Side-chain changes in a minibinder for glucosamine 6-phosphate N-acetyltransferase

The target, glucosamine 6-phosphate N-acetyltransferase: AENMQHLKNPFMILWSLFVVEDTKLGAIVATATLVIEHKFTHSCAKRGRIEDVVVSGDCRGKQLGKLLMSTLTLLSKRLNCYKITLECLPKNVAFYTKFGYSVSEENYMYQRFFN

The starting binder, a 69-residue miniprotein: MKILKETADDIAEVALEQLDKFIDPDIILYTALAVEDEDDDGEEEAGVLFVFEFNEDTGKYEAKYVELP

Predicted complex (target, then binder):
């Protein structure tokens, strides 16, 4: 049997927070987070996950959502992720579909601990 | 470390490319990067912060790297 020990990629989790400031408003007007995780089940393949996408309703016509989604999607490809995922309310599905995202056949399950 | 620097360079390149398509001088983009490394000696990894601002003299966005202490 072969006993080669290969060092895996040295990071388990990488995340990058993106924050957009509008200097005339003096405020944070959009955010998004990209989380990249190594998966043992896919020969240490990388998986991207987008979290906390928020765009201020007062930023009409600025296309900040497009900026963030384009950037995070391209970045996940550049970092060799085999897929990228996110969670959204049903009303927002059409928005993400424009960027090539598809509705998953899998369910997201949760359990709340403070009710 | 080598992975953090390489990833930071990729982030800056992609962000600048997208900002140049967007071009809004009133927008500043901040990007913070952090890594959890299984092989570290137990210290938290230092993060990397980029600030992307529109430069009116060049007509392009520029990245400014902020080294964390």
């Amino acid at each position: 049997a072969e006993n080669m020990q290969h060092l895996k990629n040295p990071f388990m989790i990488l995340w990058s927070l993106f924050v957009v400031e509008d200097t005339k408003l003096g405020a944070i007007v959009a955010t998004a987070t990209l989380v990249i995780e190594h998966k043992f089940t896919h020969s240490c393949a990388k998986r991207g996950r987008i979290e906390d996408v928020v765009v201020s309703g007062d930023c009409r016509g600025k296309q900040l959502g497009k900026l963030l989604m384009s950037t995070l999607t391209l970045l996940s490809k550049r970092l060799n992720c085999y897929k990228i995922t996110l969670e959204c309310l049903p009303k927002n599905v059409a928005f993400y579909t424009k960027f090539g995202y598809s509705v998953s056949e899998e369910n997201y399950m949760y359990q709340r601990f403070f009710n | 470390m080598k992975i953090l620097k390489e990833t930071a360079d990729d982030i800056a390149e992609v962000a600048l490319e997208q900002l140049d398509k967007f071009i809004d001088p009133d927008i500043i983009l901040y990007t913070a990067l952090a890594v959890e490394d299984e092989d570290d000696d137990g210290e938290e990894e230092a993060g990397v912060l980029f600030v992307f601002e529109f430069n009116e003299d060049t007509g392009k966005y520029e990245a400014k790297y902020v080294e964390l202490p």

The site combined a target strand, running from Phe11 to Asp22, with a neighboring helix bearing Leu67, Thr71, Leu75, Arg78 and Leu79. The binder paired its own strand with the target's through backbone hydrogen bonds and laid its first helix against the target's helix. All structures and binding outcomes here came from a model, and none was measured.

Each mutant was compared with the parent sequence, meaning the best binder up to that point.

The first mutant, Ile3 to Thr with Ile27 to Phe, left predicted affinity about the same. Position 3 had no stable contact either way. On the binder's strand, Phe27 kept the old contacts with target Val20, Asp22 and Leu64 and also reached Val29 and Arg60. Meanwhile, the binder's helix lost packing against target Leu14 and Leu79, perhaps offsetting any gain.

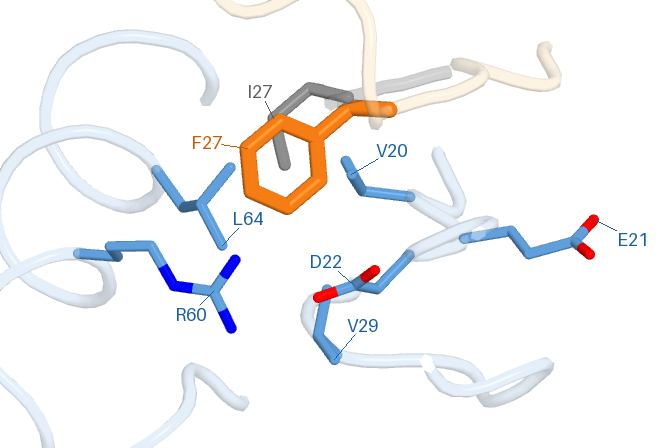
Ile27 to Phe near target Val20, Asp22, Val29, Arg60 and Leu64, with the old side chain gray, the new one orange and target residues blue. Throughout, dashed lines are the polar contacts of just the one model drawn; the text goes by what most predictions agree on, which may be fewer bonds.

Glu36 to Gln with Asp37 to Glu made no clear difference to the calculation. At the end of the binder's strand, Gln36 preserved the backbone bond to target Ile13 and the packing on Trp15, neither of which requires a charge. Residue 37 only grazed the target in both forms.

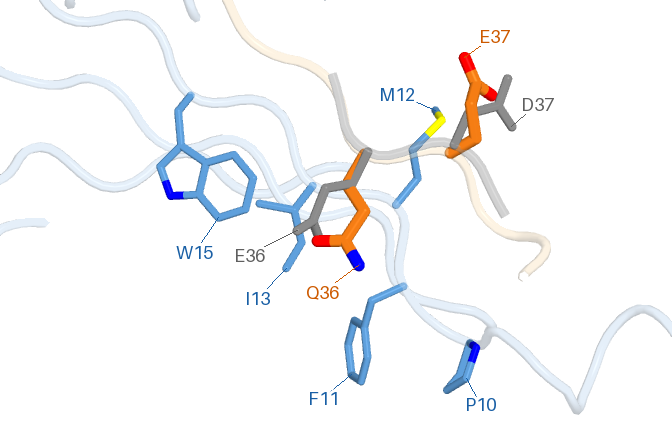
Glu36 to Gln and Asp37 to Glu beside target Pro10, Phe11, Met12, Ile13 and Trp15.

With Ile11 to Ser and Glu38 to Gln, the binder was about as likely to bind, by the model. The smaller Ser11 in the helix still met target Leu75 but no longer reached Phe18. Gln38 picked up packing on target Phe11, while binder Glu36 lost its contact with Trp15.

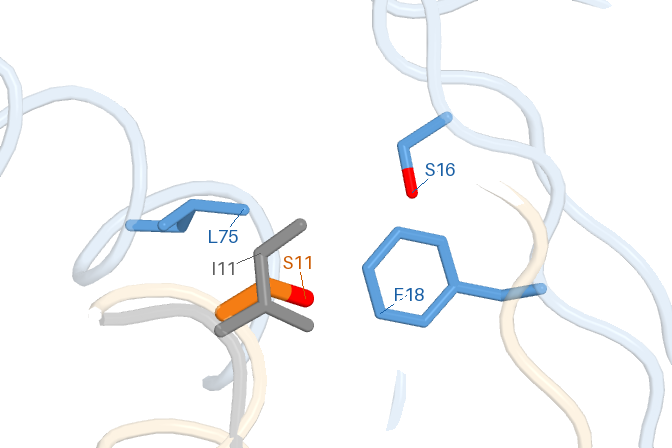
Ile11 to Ser near target Ser16, Phe18 and Leu75.

Asp26 to Leu with Tyr30 to Ala was predicted to weaken binding. In the loop before the binder's strand, Leu26 kept the backbone bonds to target Thr23 but lost aspartate's salt bridge and packing with Lys24. Ala30 gave up tyrosine's packing on target Val19 and Glu21 and its hydrogen bond to Glu21. Either substitution could have been responsible.

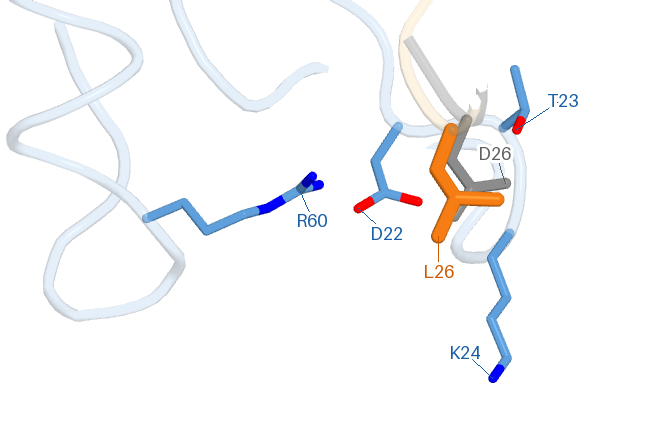
Asp26 to Leu near target Asp22, Thr23, Lys24 and Arg60.

Predicted affinity held level for Ile28 to Met with Ala32 to Ser. Met28 still lay against target Thr23 but no longer against Glu21, and Ser32 added a hydrogen bond involving target Ser16. Both strand residues retained their backbone pairing, which may explain the tolerance.

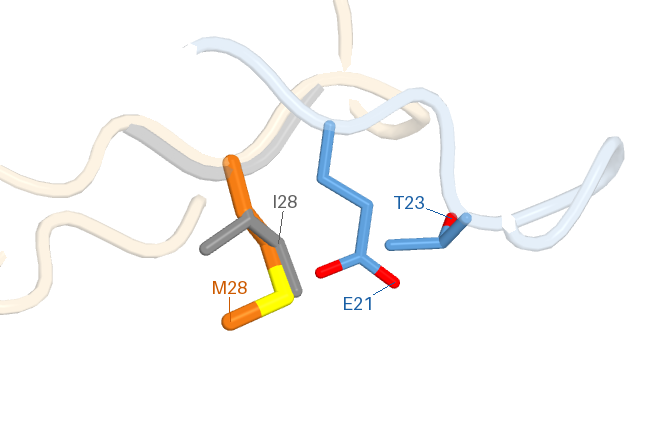
Ile28 to Met beside target Glu21 and Thr23.

Thr7 to Val with Asp24 to Glu was neither favored nor disfavored by the calculation. In the helix, Val7 kept threonine's contact with target Leu14 but not Leu79. The longer Glu24 in the loop lost the salt bridge to target Lys62, suggesting that this charge pair was dispensable.

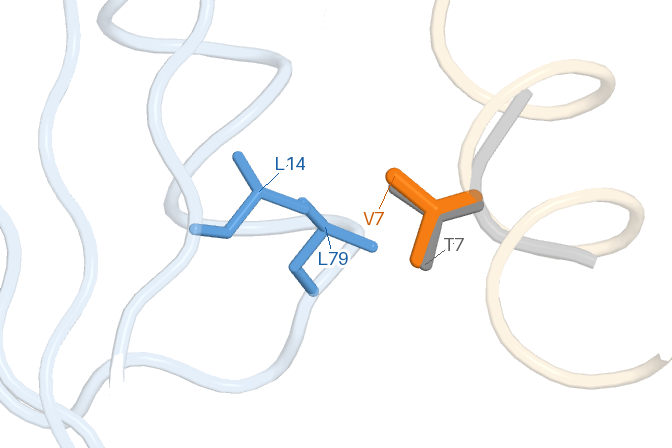
Thr7 to Val near target Leu14 and Leu79.

A mutant with Asp37 to Ser and Glu38 to Ser also matched the parent sequence in predicted affinity. The acidic residues had only brushed the target. Ser37 hydrogen-bonded to the backbone of target Pro10 and Ser38 rested on Met12, with no evident benefit.

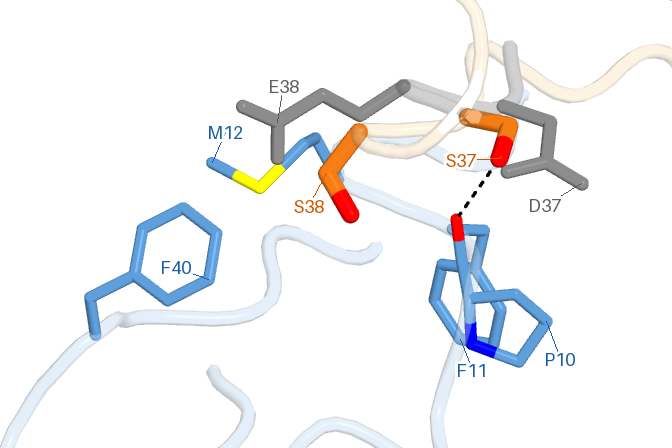
Asp37 to Ser and Glu38 to Ser near target Pro10, Phe11 and Met12.

Asp26 to Ile with Glu36 to Lys was disfavored by the calculation. Ile26 still packed on target Lys24 but could not form a salt bridge, whereas Lys36 kept its contacts and added backbone pairing with target Met12. Both mutants lacking Asp26 had now fared worse, and both also lost binder Asp24's bridge to target Lys62. A negative charge at 26 therefore seemed useful, although it was never changed alone.

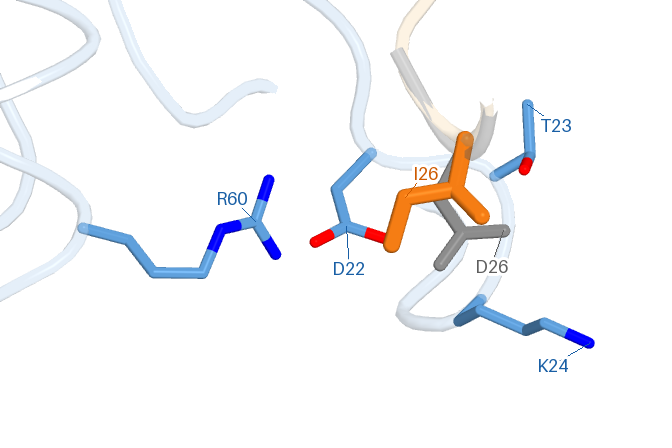
Asp26 to Ile near target Asp22, Thr23, Lys24 and Arg60.

Predicted affinity fell with Glu13 to Gln and Leu29 to Trp. Gln13 in the helix lost the salt bridge to target Arg78. On the strand, Leu29 had packed only on target Phe18, while Trp29 also reached Val20, Leu67, Leu68 and Thr71. Despite those extra contacts, the large ring may have crowded the space between the target's strand and helix. This mutant alone could not separate the two effects.

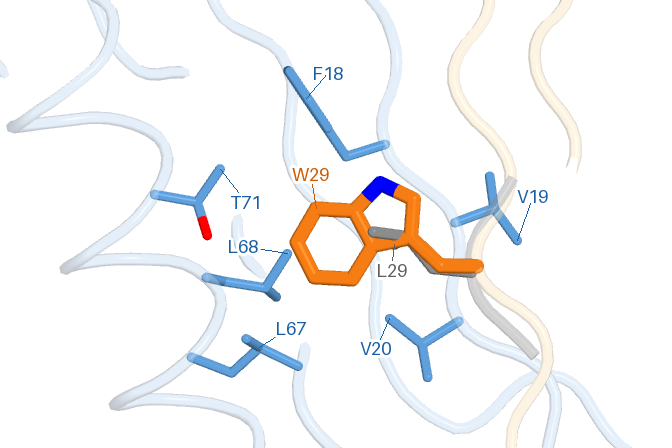
Leu29 to Trp among target Phe18, Val20, Leu67, Leu68 and Thr71.

Lys2 to Pro with Thr31 to Val was predicted to strengthen binding, and this mutant became the parent sequence. Position 2 had no stable target contact, and Val31 packed on target Phe18 just as threonine had. The contacts did not explain the gain, since binder Ile11 even lost Phe18 and Glu36 lost Trp15. Valine's methyl group may suit an aromatic neighbor better than a hydroxyl, and proline often fits the start of a helix, but neither was tested separately.

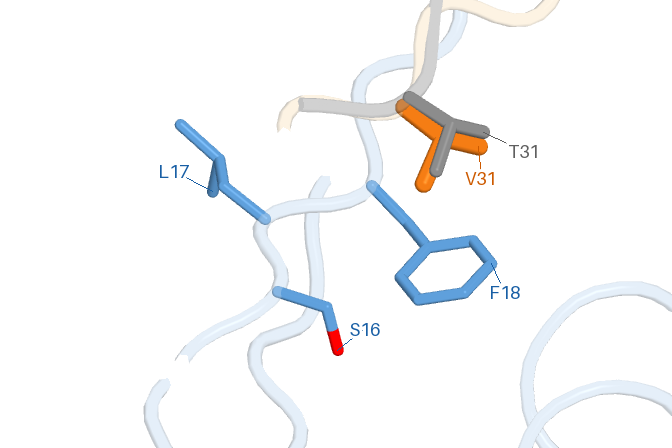
Thr31 to Val beside target Ser16, Leu17 and Phe18.

On this background, Leu29 to Met with Ala32 to Arg left predicted binding essentially unchanged. The flexible Met29 reached target Val20 as well as Phe18, and Arg32 made only the backbone bond to Leu17 that alanine had made. Some packing was lost elsewhere, including binder Ile27 against target Leu64.

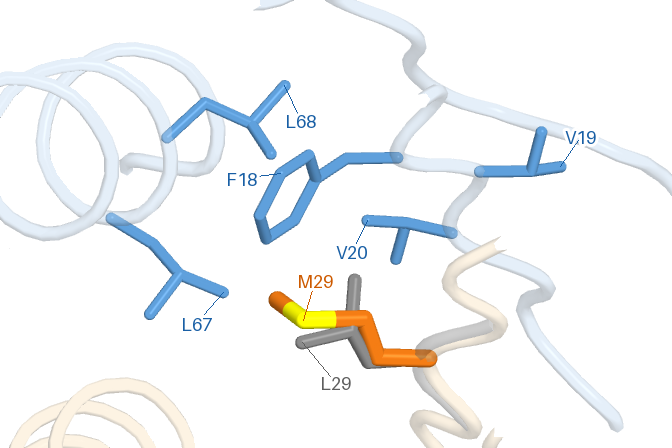
Leu29 to Met near target Phe18, Val20, Leu67 and Leu68.

Predicted affinity rose with Asp37 to Ile and Glu38 to Asp, and both were carried forward in the new parent sequence. Asp37 had made no lasting contact, but Ile37 packed on target Met12, a suitably hydrophobic partner. Asp38 dropped glutamate's contact with target Pro10, stayed against Phe11 and formed a backbone bond with it. Binder Glu36 also gained packing on Phe11. Together, the substitutions appeared to extend the strand pairing and secure its end.

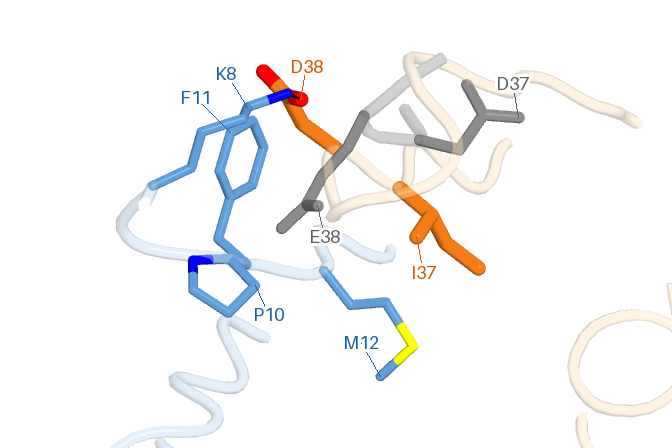
Asp37 to Ile and Glu38 to Asp beside target Pro10, Phe11 and Met12.

Glu13 to Gln with Asp38 to Asn had no clear effect on predicted binding. Gln13 replaced the salt bridge to target Arg78 with a hydrogen bond, and Asn38 kept aspartate's interactions with target Phe11. Neither charge seemed essential. That cast more suspicion on Trp29 in the earlier Gln13 mutant, though the background differed and glutamine had hardly engaged Arg78 there.

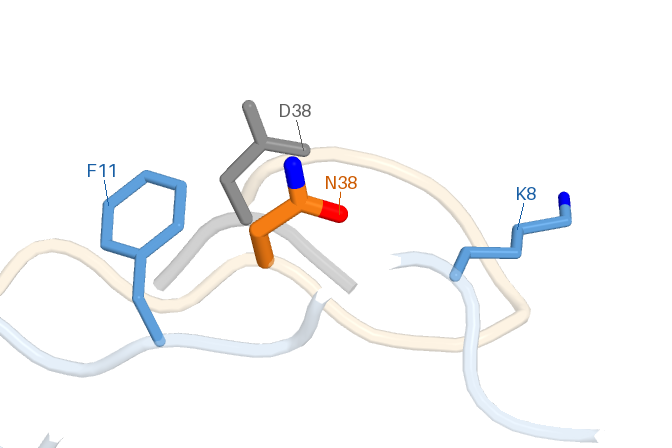
Asp38 to Asn near target Lys8 and Phe11.

The calculation rated Ile11 to Thr with Ala32 to Leu about equal to the parent sequence. Thr11 maintained the packing on target Leu75. Leu32 kept its backbone bond and added packing on target Trp15, while binder Val35 lost contact with Leu14.

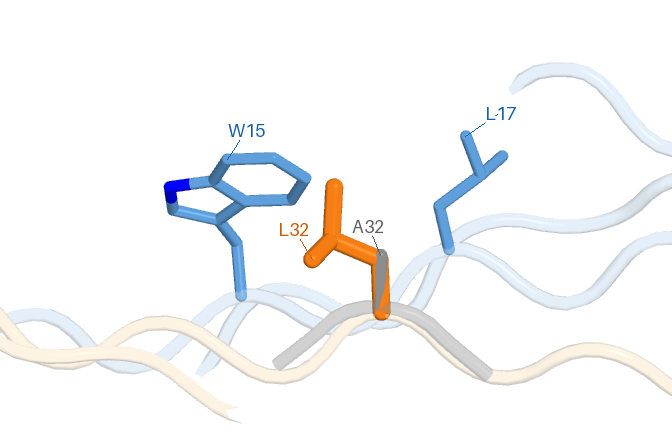
Ala32 to Leu beside target Trp15 and Leu17.

Thr7 to Ile with Leu29 to Val likewise did not shift predicted affinity. Like valine before it, Ile7 touched target Leu14 but not Leu79. The shorter Val29 only skimmed target Phe18, suggesting that close packing from this position was not required.

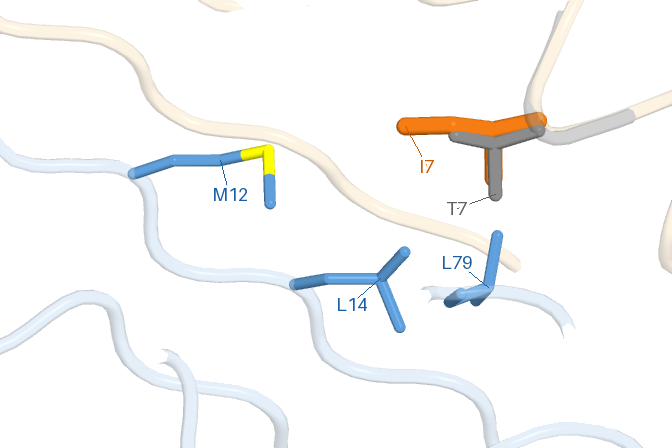
Thr7 to Ile near target Met12, Leu14 and Leu79.

Ala15 to Val with Glu17 to Asp was, by the model, no more or less likely to bind. Both sat in the binder's helix, where Val15 grazed target Phe18 as well as Thr71, and residue 17 had no stable contact either way. Neighboring Val14 lost its packing on target Thr71.

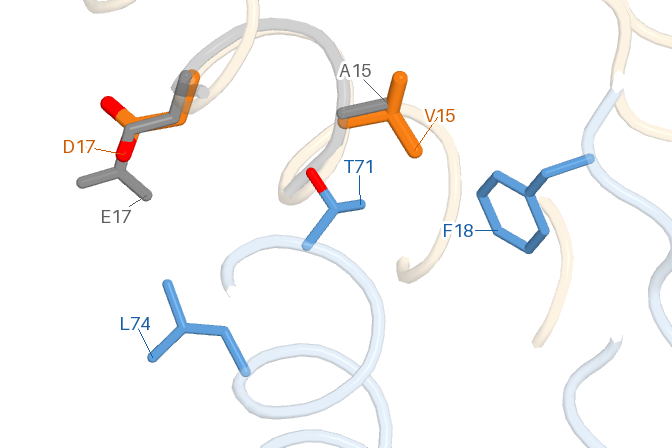
Ala15 to Val and Glu17 to Asp near target Phe18, Thr71 and Leu74.

The best design overall carried Lys2 to Pro, Thr31 to Val, Asp37 to Ile and Glu38 to Asp. It was more likely to bind than the starting design, by the model, and its interface was predicted with confidence.

Its sequence: MPILKETADDIAEVALEQLDKFIDPDIILYVALAVEIDDDDGEEEAGVLFVFEFNEDTGKYEAKYVELP

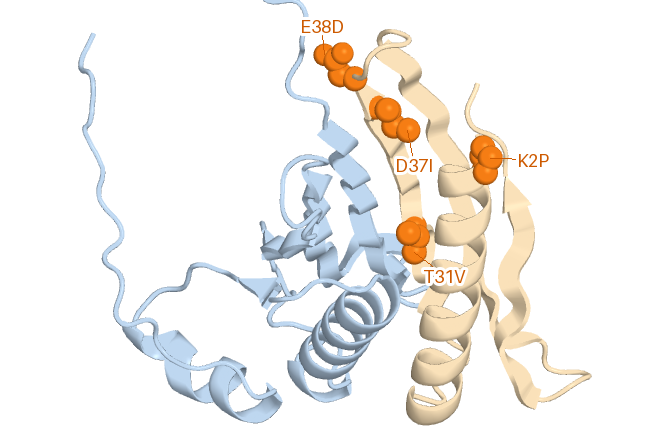
The final complex, with the target pale blue, the binder pale orange and side chains that differ from the start as orange spheres.

For this target, the predictions favored a long strand paired through the backbone at the even binder positions from 26 to 38, spanning target Thr23 to Phe11. The positions in between suited moderately sized hydrophobic side chains: Ile27 on target Val20, Leu29 and Val31 on Phe18, Leu33 and Val35 on Leu14, and Ile37 on Met12. Val31 arrived together with Pro2, and Ile37 with Asp38, so the credit belonged to each pair. Position 38 accepted Asp or Asn, and position 32 took small or large residues.

The binder's helix covered target Leu67, Thr71 and Leu75 with Ile11, Val14, Leu19 and Phe22, while Asp10 and Glu13 met target Arg78. Substitutions at 7, 11 and 15 brought no predicted gain. The calculations favored keeping an acidic residue at 26 for target Lys24, and possibly Tyr30 for target Val19 and Glu21. With the caveat that every substitution had a partner, they argued against hydrophobic residues at 26 and tryptophan at 29, and against assuming that more contacts mean higher predicted affinity.